Q: The target is the Cyanovirin-N domain-containing protein from Rhizoctonia solani.

Target sequence: MPDLRSFDTCQNMRIKQYNWLVATTTTHSGQEAESEIDLNEFIGMGGVKAYWGGRNLSLFSTHLRMDGTVLQFTMVKMSGPKYDPIIEYEDGSINLKEHIWVDHEGKLVYVS

Starting minibinder: HVRIDVFAFRDREDRPMVGILAEDLSIPALVLPGQVNVLEYTLPRSGVAFEVEARLAEVDGRPAVLVTTRVGDEERPEVFYLD

A: All structures and binding effects here are model predictions, not experimental findings.

Q: The first trial changes binder F9 to tryptophan. Is the effect of F9W on affinity positive, negative or null?

A: Negative, the model predicts. F9, on the binder's first strand, rests against target M78 and I87. With tryptophan there is no reliable placement of the binder, which suggests the larger ring fits this hydrophobic patch poorly. The starting design remains the running best.

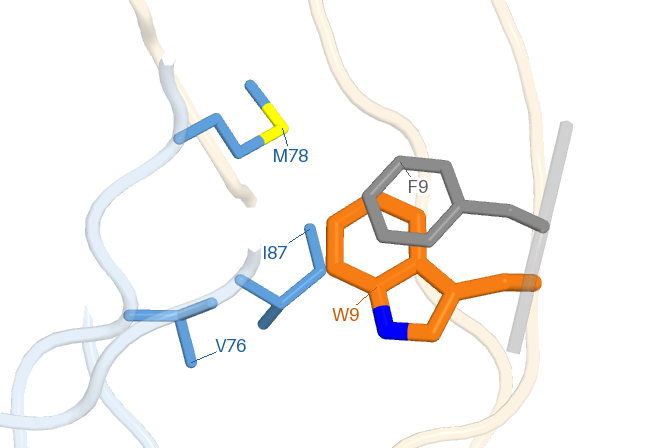
F9W beside target V76, M78 and I87, with the old side chain gray, the new one orange and target residues blue. In every panel, a dashed line is a polar contact in that particular model; the description keeps to bonds found in a majority of the models.

Q: After D5E, F7Y, R15K and L30A together, how well does the binder bind?

A: Probably less well than before. Binder D5 forms a salt bridge with target K82, and F7 lies against target M78, K82 and P85. Binder R15 hydrogen-bonds to target T62 and H63, while L30 touches target L59 and T62. The variant's binding mode is uncertain, so no single change can be blamed, and all are dropped.

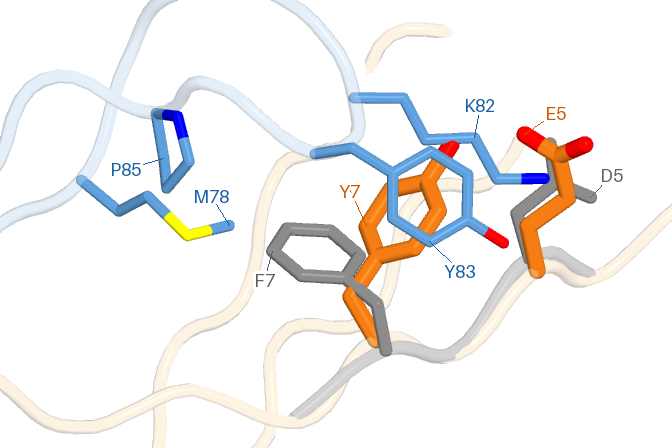
F7Y and D5E, laid onto the earlier pose, near target M78, K82, Y83 and P85.

Q: What do F7W and R12L do to complex formation?

A: They are predicted to leave it about the same. W7 keeps the phenylalanine's partners and adds target Y83, so there seems to be room for a larger ring here. In a binder loop, L12 still touches target Y89 but loses the backbone hydrogen bond to it. Neither change is kept.

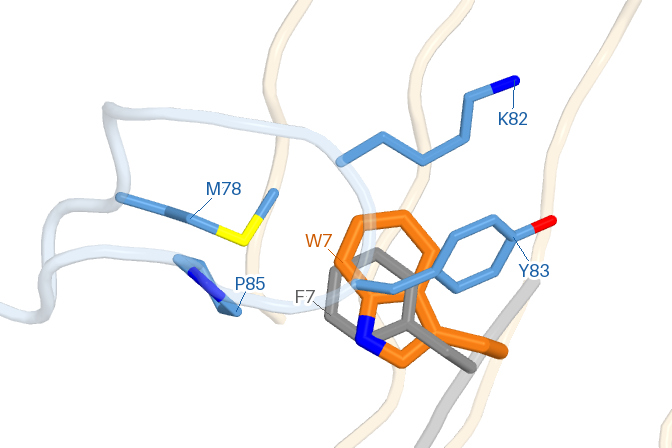
F7W with target M78, K82, Y83 and P85.

Q: Is R3K bad news for binding?

A: Neither good nor bad, as modelled. Both arginine and lysine are positive, and neither makes steady target contact from this loop position. R3 stays.

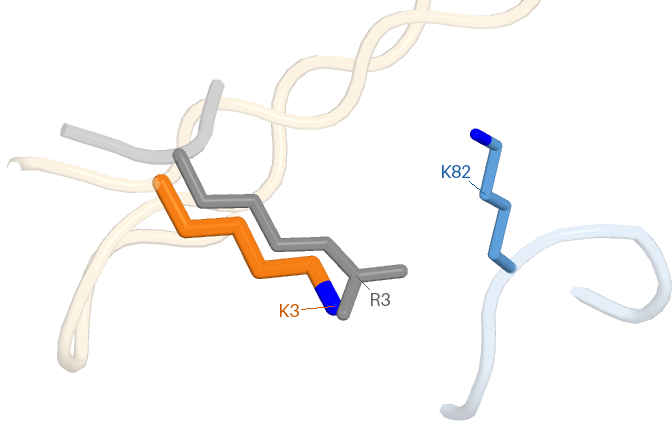
R3K near target K82.

Q: Is the D60E variant likely to gain or lose affinity?

A: Likely neither; predicted affinity holds. Binder position 60 is in a loop away from the target and stays acidic. Elsewhere, binder E13 loses its hydrogen bond to target H63 and binder M17 its contact with target V76, at no evident cost. The starting design is still the running best.

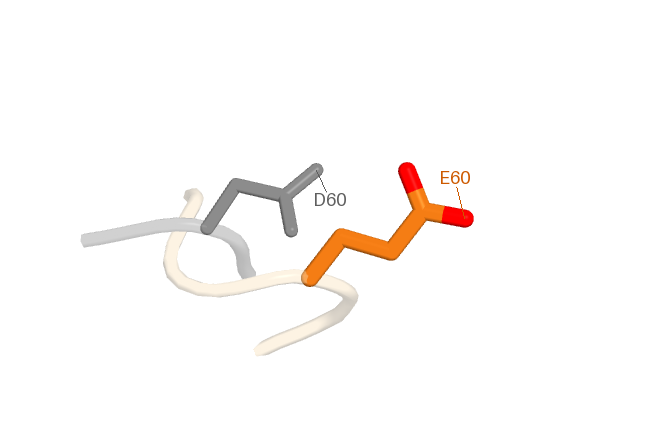
D60E, with no target residue close enough to be drawn.

Q: Is L32R favourable or unfavourable for binding?

A: Favourable, by prediction. The leucine in this binder loop touches target Y18 and L59. Arginine keeps Y18, gives up L59 and hydrogen-bonds to the backbone of target S58 and S61. Its long chain can lie against a ring while its tip donates hydrogen bonds, which probably explains the gain, even though the E13 bond to target H63 goes. This becomes the running best.

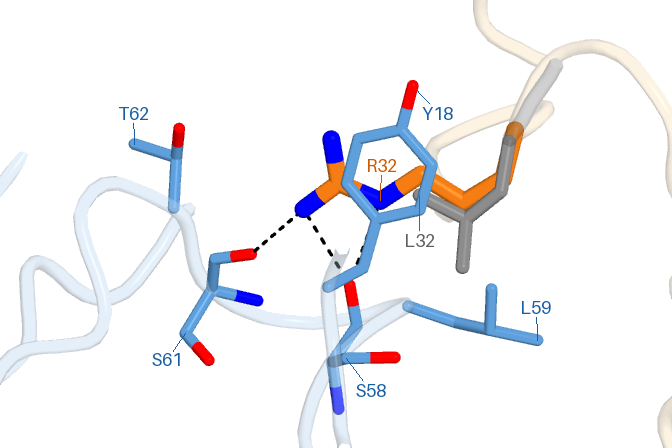
L32R among target Y18, S58, L59, S61 and T62.

Q: With R32 in place, is the effect of F7M and A29W positive, negative or null?

A: Negative in the model. Binder F7 now spans target M78, K82, Y83 and P85, while A29, on the third strand, only grazes target L59. The variant finds no dependable pose. Losing the flat ring at 7 or crowding position 29 could be responsible, and both changes are discarded.

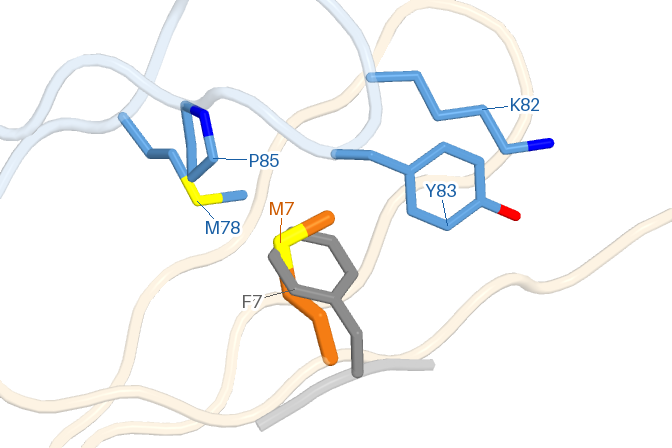
F7M beside target M78, K82, Y83 and P85.

Q: After M17Y and N37Y, how well does it bind?

A: Probably less well. Binder M17, on the second strand, meets target V76, and N37, on the fourth, meets target L59. The model cannot place the variant with confidence. One or both tyrosines may be too bulky, and neither is kept.

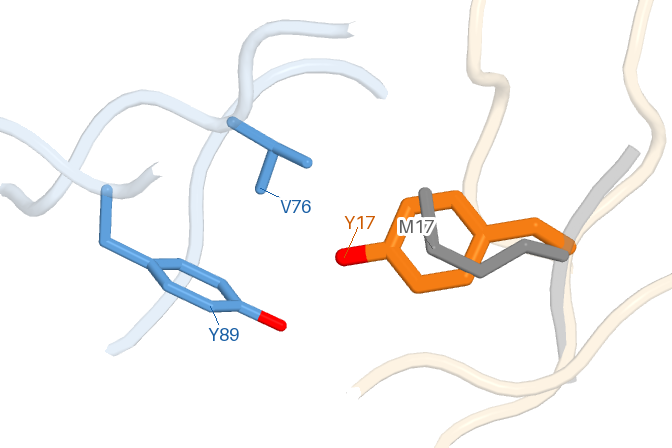
M17Y, laid onto the earlier pose, near target V76 and Y89.

Q: How do L30F and R32P affect complex formation?

A: It is predicted to be about unchanged. F30 preserves the backbone-to-backbone hydrogen bond with target L59 and trades packing on L59 for target V76. P32 gives up the arginine's hydrogen bonds but touches target Y18 and L59, and binder A29 gains target F60. New nonpolar contacts may offset the lost bonds. The running best keeps L30 and R32.

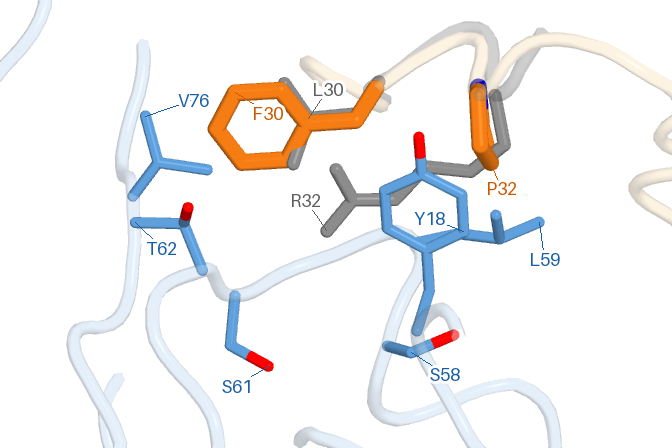
L30F and R32P with target Y18, S58, L59, S61, T62 and V76.

Q: Are F7Y and G19F bad news for binding?

A: Yes, the prediction is worse. F19, on the binder's second strand, reaches target M78 and P85, but Y7 has no steady contact. Binder D5 also loses its salt bridge to target K82, and F9 loses target M78. The new ring may displace the first strand from this patch, though the tyrosine could contribute too. Both are dropped.

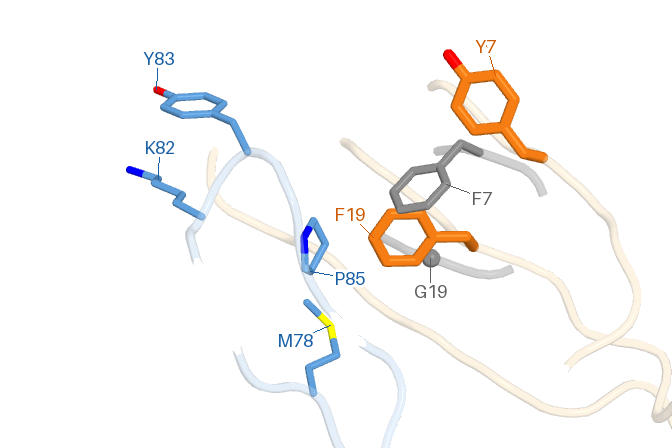
F7Y and G19F near target M78, K82, Y83 and P85.

Q: Is a variant with M17Y, P28Y, A29L and R32S likely to gain or lose affinity?

A: Likely to lose a great deal, according to the model. Binder P28 sits against target V76, K77 and M78, where tyrosine may not fit, and serine is probably too short for the bonds R32 makes. With no trustworthy pose, the changes at 17 and 29 cannot be judged separately either. None carries forward.

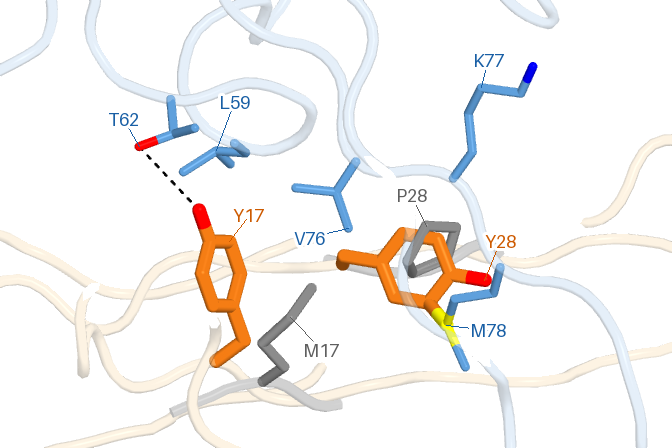
P28Y and M17Y with target L59, T62, V76, K77 and M78.

Q: Are I27L, A29S, L30Q and R32A favourable or unfavourable together?

A: Unfavourable, as computed, and the binder shifts. L27 settles against target F60, but S29 makes no steady contact. Q30 hydrogen-bonds to target T62 yet loses the backbone bond to target L59, and A32 cannot make the arginine's bonds. The salt bridge from binder D5 to target K82 also goes. These losses seem to outweigh the new contacts, and the running best stands.

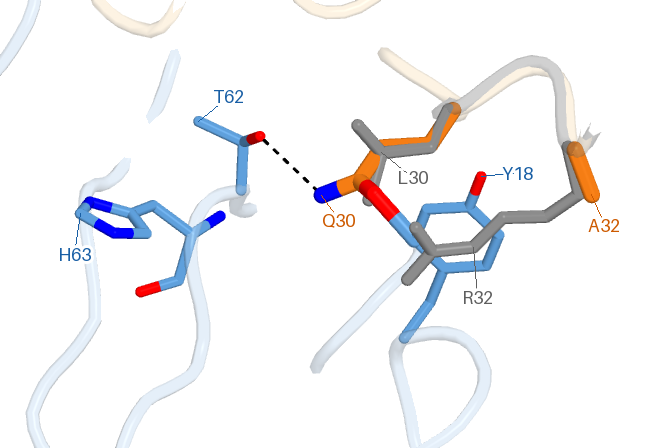
L30Q and R32A near target Y18, T62 and H63, with the old binder laid onto the new pose.

Q: Is the effect of F7V and Q35F positive, negative or null?

A: The predicted effect is negative. V7 loses the ring's contacts with target M78, K82, Y83 and P85, while F35, in a binder loop, only brushes target N19, N40 and L59. The shorter side chain at 7 is the likelier cause, though it is not tested alone. Neither is retained.

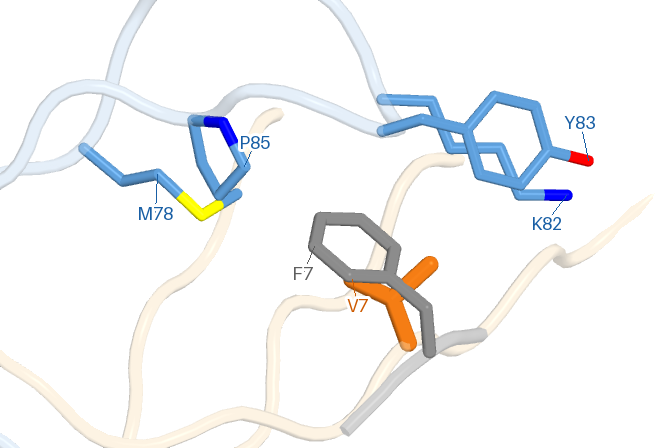
F7V beside target M78, K82, Y83 and P85.

Q: After F9Y, E13R, G19Y and L21I, how well does it bind?

A: Probably less well than the running best. Binder F9 covers target M78, P85 and I87, G19 lies close to target M78, and L21 touches target K82, while E13 hardly reaches target H63. Tyrosines at 9 and 19 may crowd the M78 patch, but the pose is too uncertain to tell. All are set aside.

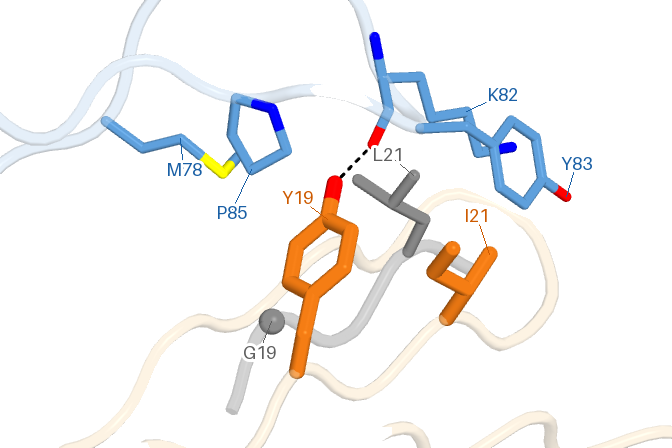
G19Y and L21I near target M78, K82, Y83 and P85.

Q: What do M17I, L21I, Q35R and V38I do to complex formation?

A: They are predicted to favour it. Where glutamine only skims the surface, R35 hydrogen-bonds to target N19 and the backbone of target Q17. I17 exchanges target V76 for I87, I21 keeps target K82, and I38 loses a backbone hydrogen bond to target N56. The arginine's reach is a plausible source of the gain, but it is not isolated. All four enter the running best.

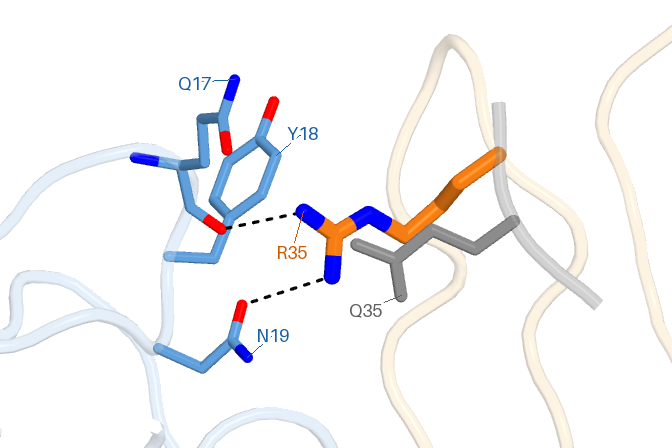
Q35R with target Q17, Y18 and N19.

Q: Are R12W and A29I bad news for binding?

A: No, they are very good news, with a large predicted gain. I29 packs against target L59 and F60, which alanine scarcely reaches, and binder L39 regains target L59. W12 makes only a glancing contact with target Y89. Filling the hydrophobic gap at 29 is the likelier explanation, although the changes come as a pair. Both join the running best.

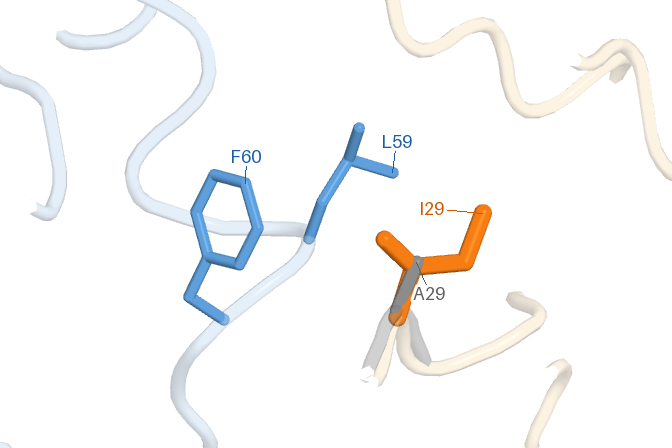
A29I beside target L59 and F60.

Q: Is the E75D variant likely to gain or lose affinity?

A: Likely neither, by prediction. Neither acid makes steady target contact from the binder's seventh strand. Binder L30 loses its contact with target T62, which this remote change does not readily explain. E75 stays.

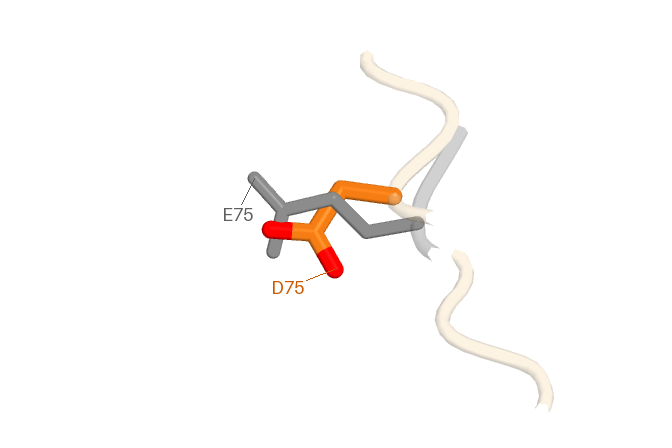
E75D, with no target residue near enough to be shown.

Q: Which design is best overall?

A: The one carrying R12W, M17I, L21I, A29I, L32R, Q35R and V38I. It is predicted to bind far better than the start, with a confidently modelled interface.

Final sequence: HVRIDVFAFRDWEDRPIVGIIAEDLSIPILVRPGRVNILEYTLPRSGVAFEVEARLAEVDGRPAVLVTTRVGDEERPEVFYLD

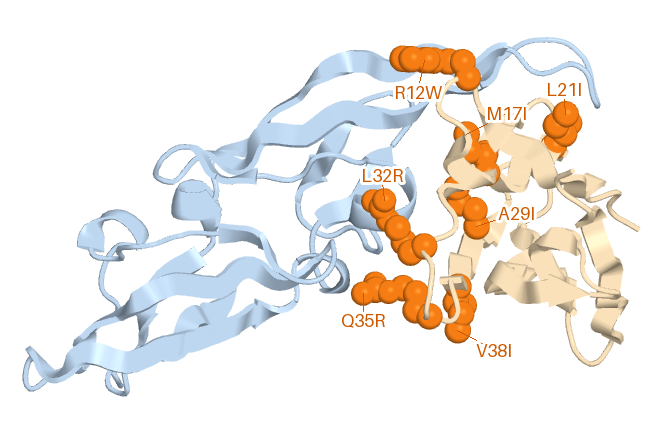
The whole final complex, with the target pale blue, the binder pale orange and side chains that differ from the start as orange spheres.

Q: What does this target want from a binder?

A: The predictions favour hydrophobic cover for two patches. Around target M78, P85 and I87, that means phenylalanine at binder 7 and 9, with P28 and I17 alongside. Tryptophan appears tolerated at 7 but not at 9. At target L59 and F60, they favour I29 and L39, with the backbone of binder 30 hydrogen-bonded to L59.

Around these patches, they favour an acid at binder 5 for target K82, an arginine at 32 for the backbone of target S58 and S61, and probably another at 35 for target Q17 and N19.

Designs fare worse in the model with methionine, valine or tyrosine at binder 7, with aromatic rings at 17, 19 or 28, or with alanine or glutamine at 30, though each of these comes with other changes. Conservative swaps away from the interface offer no predicted gain.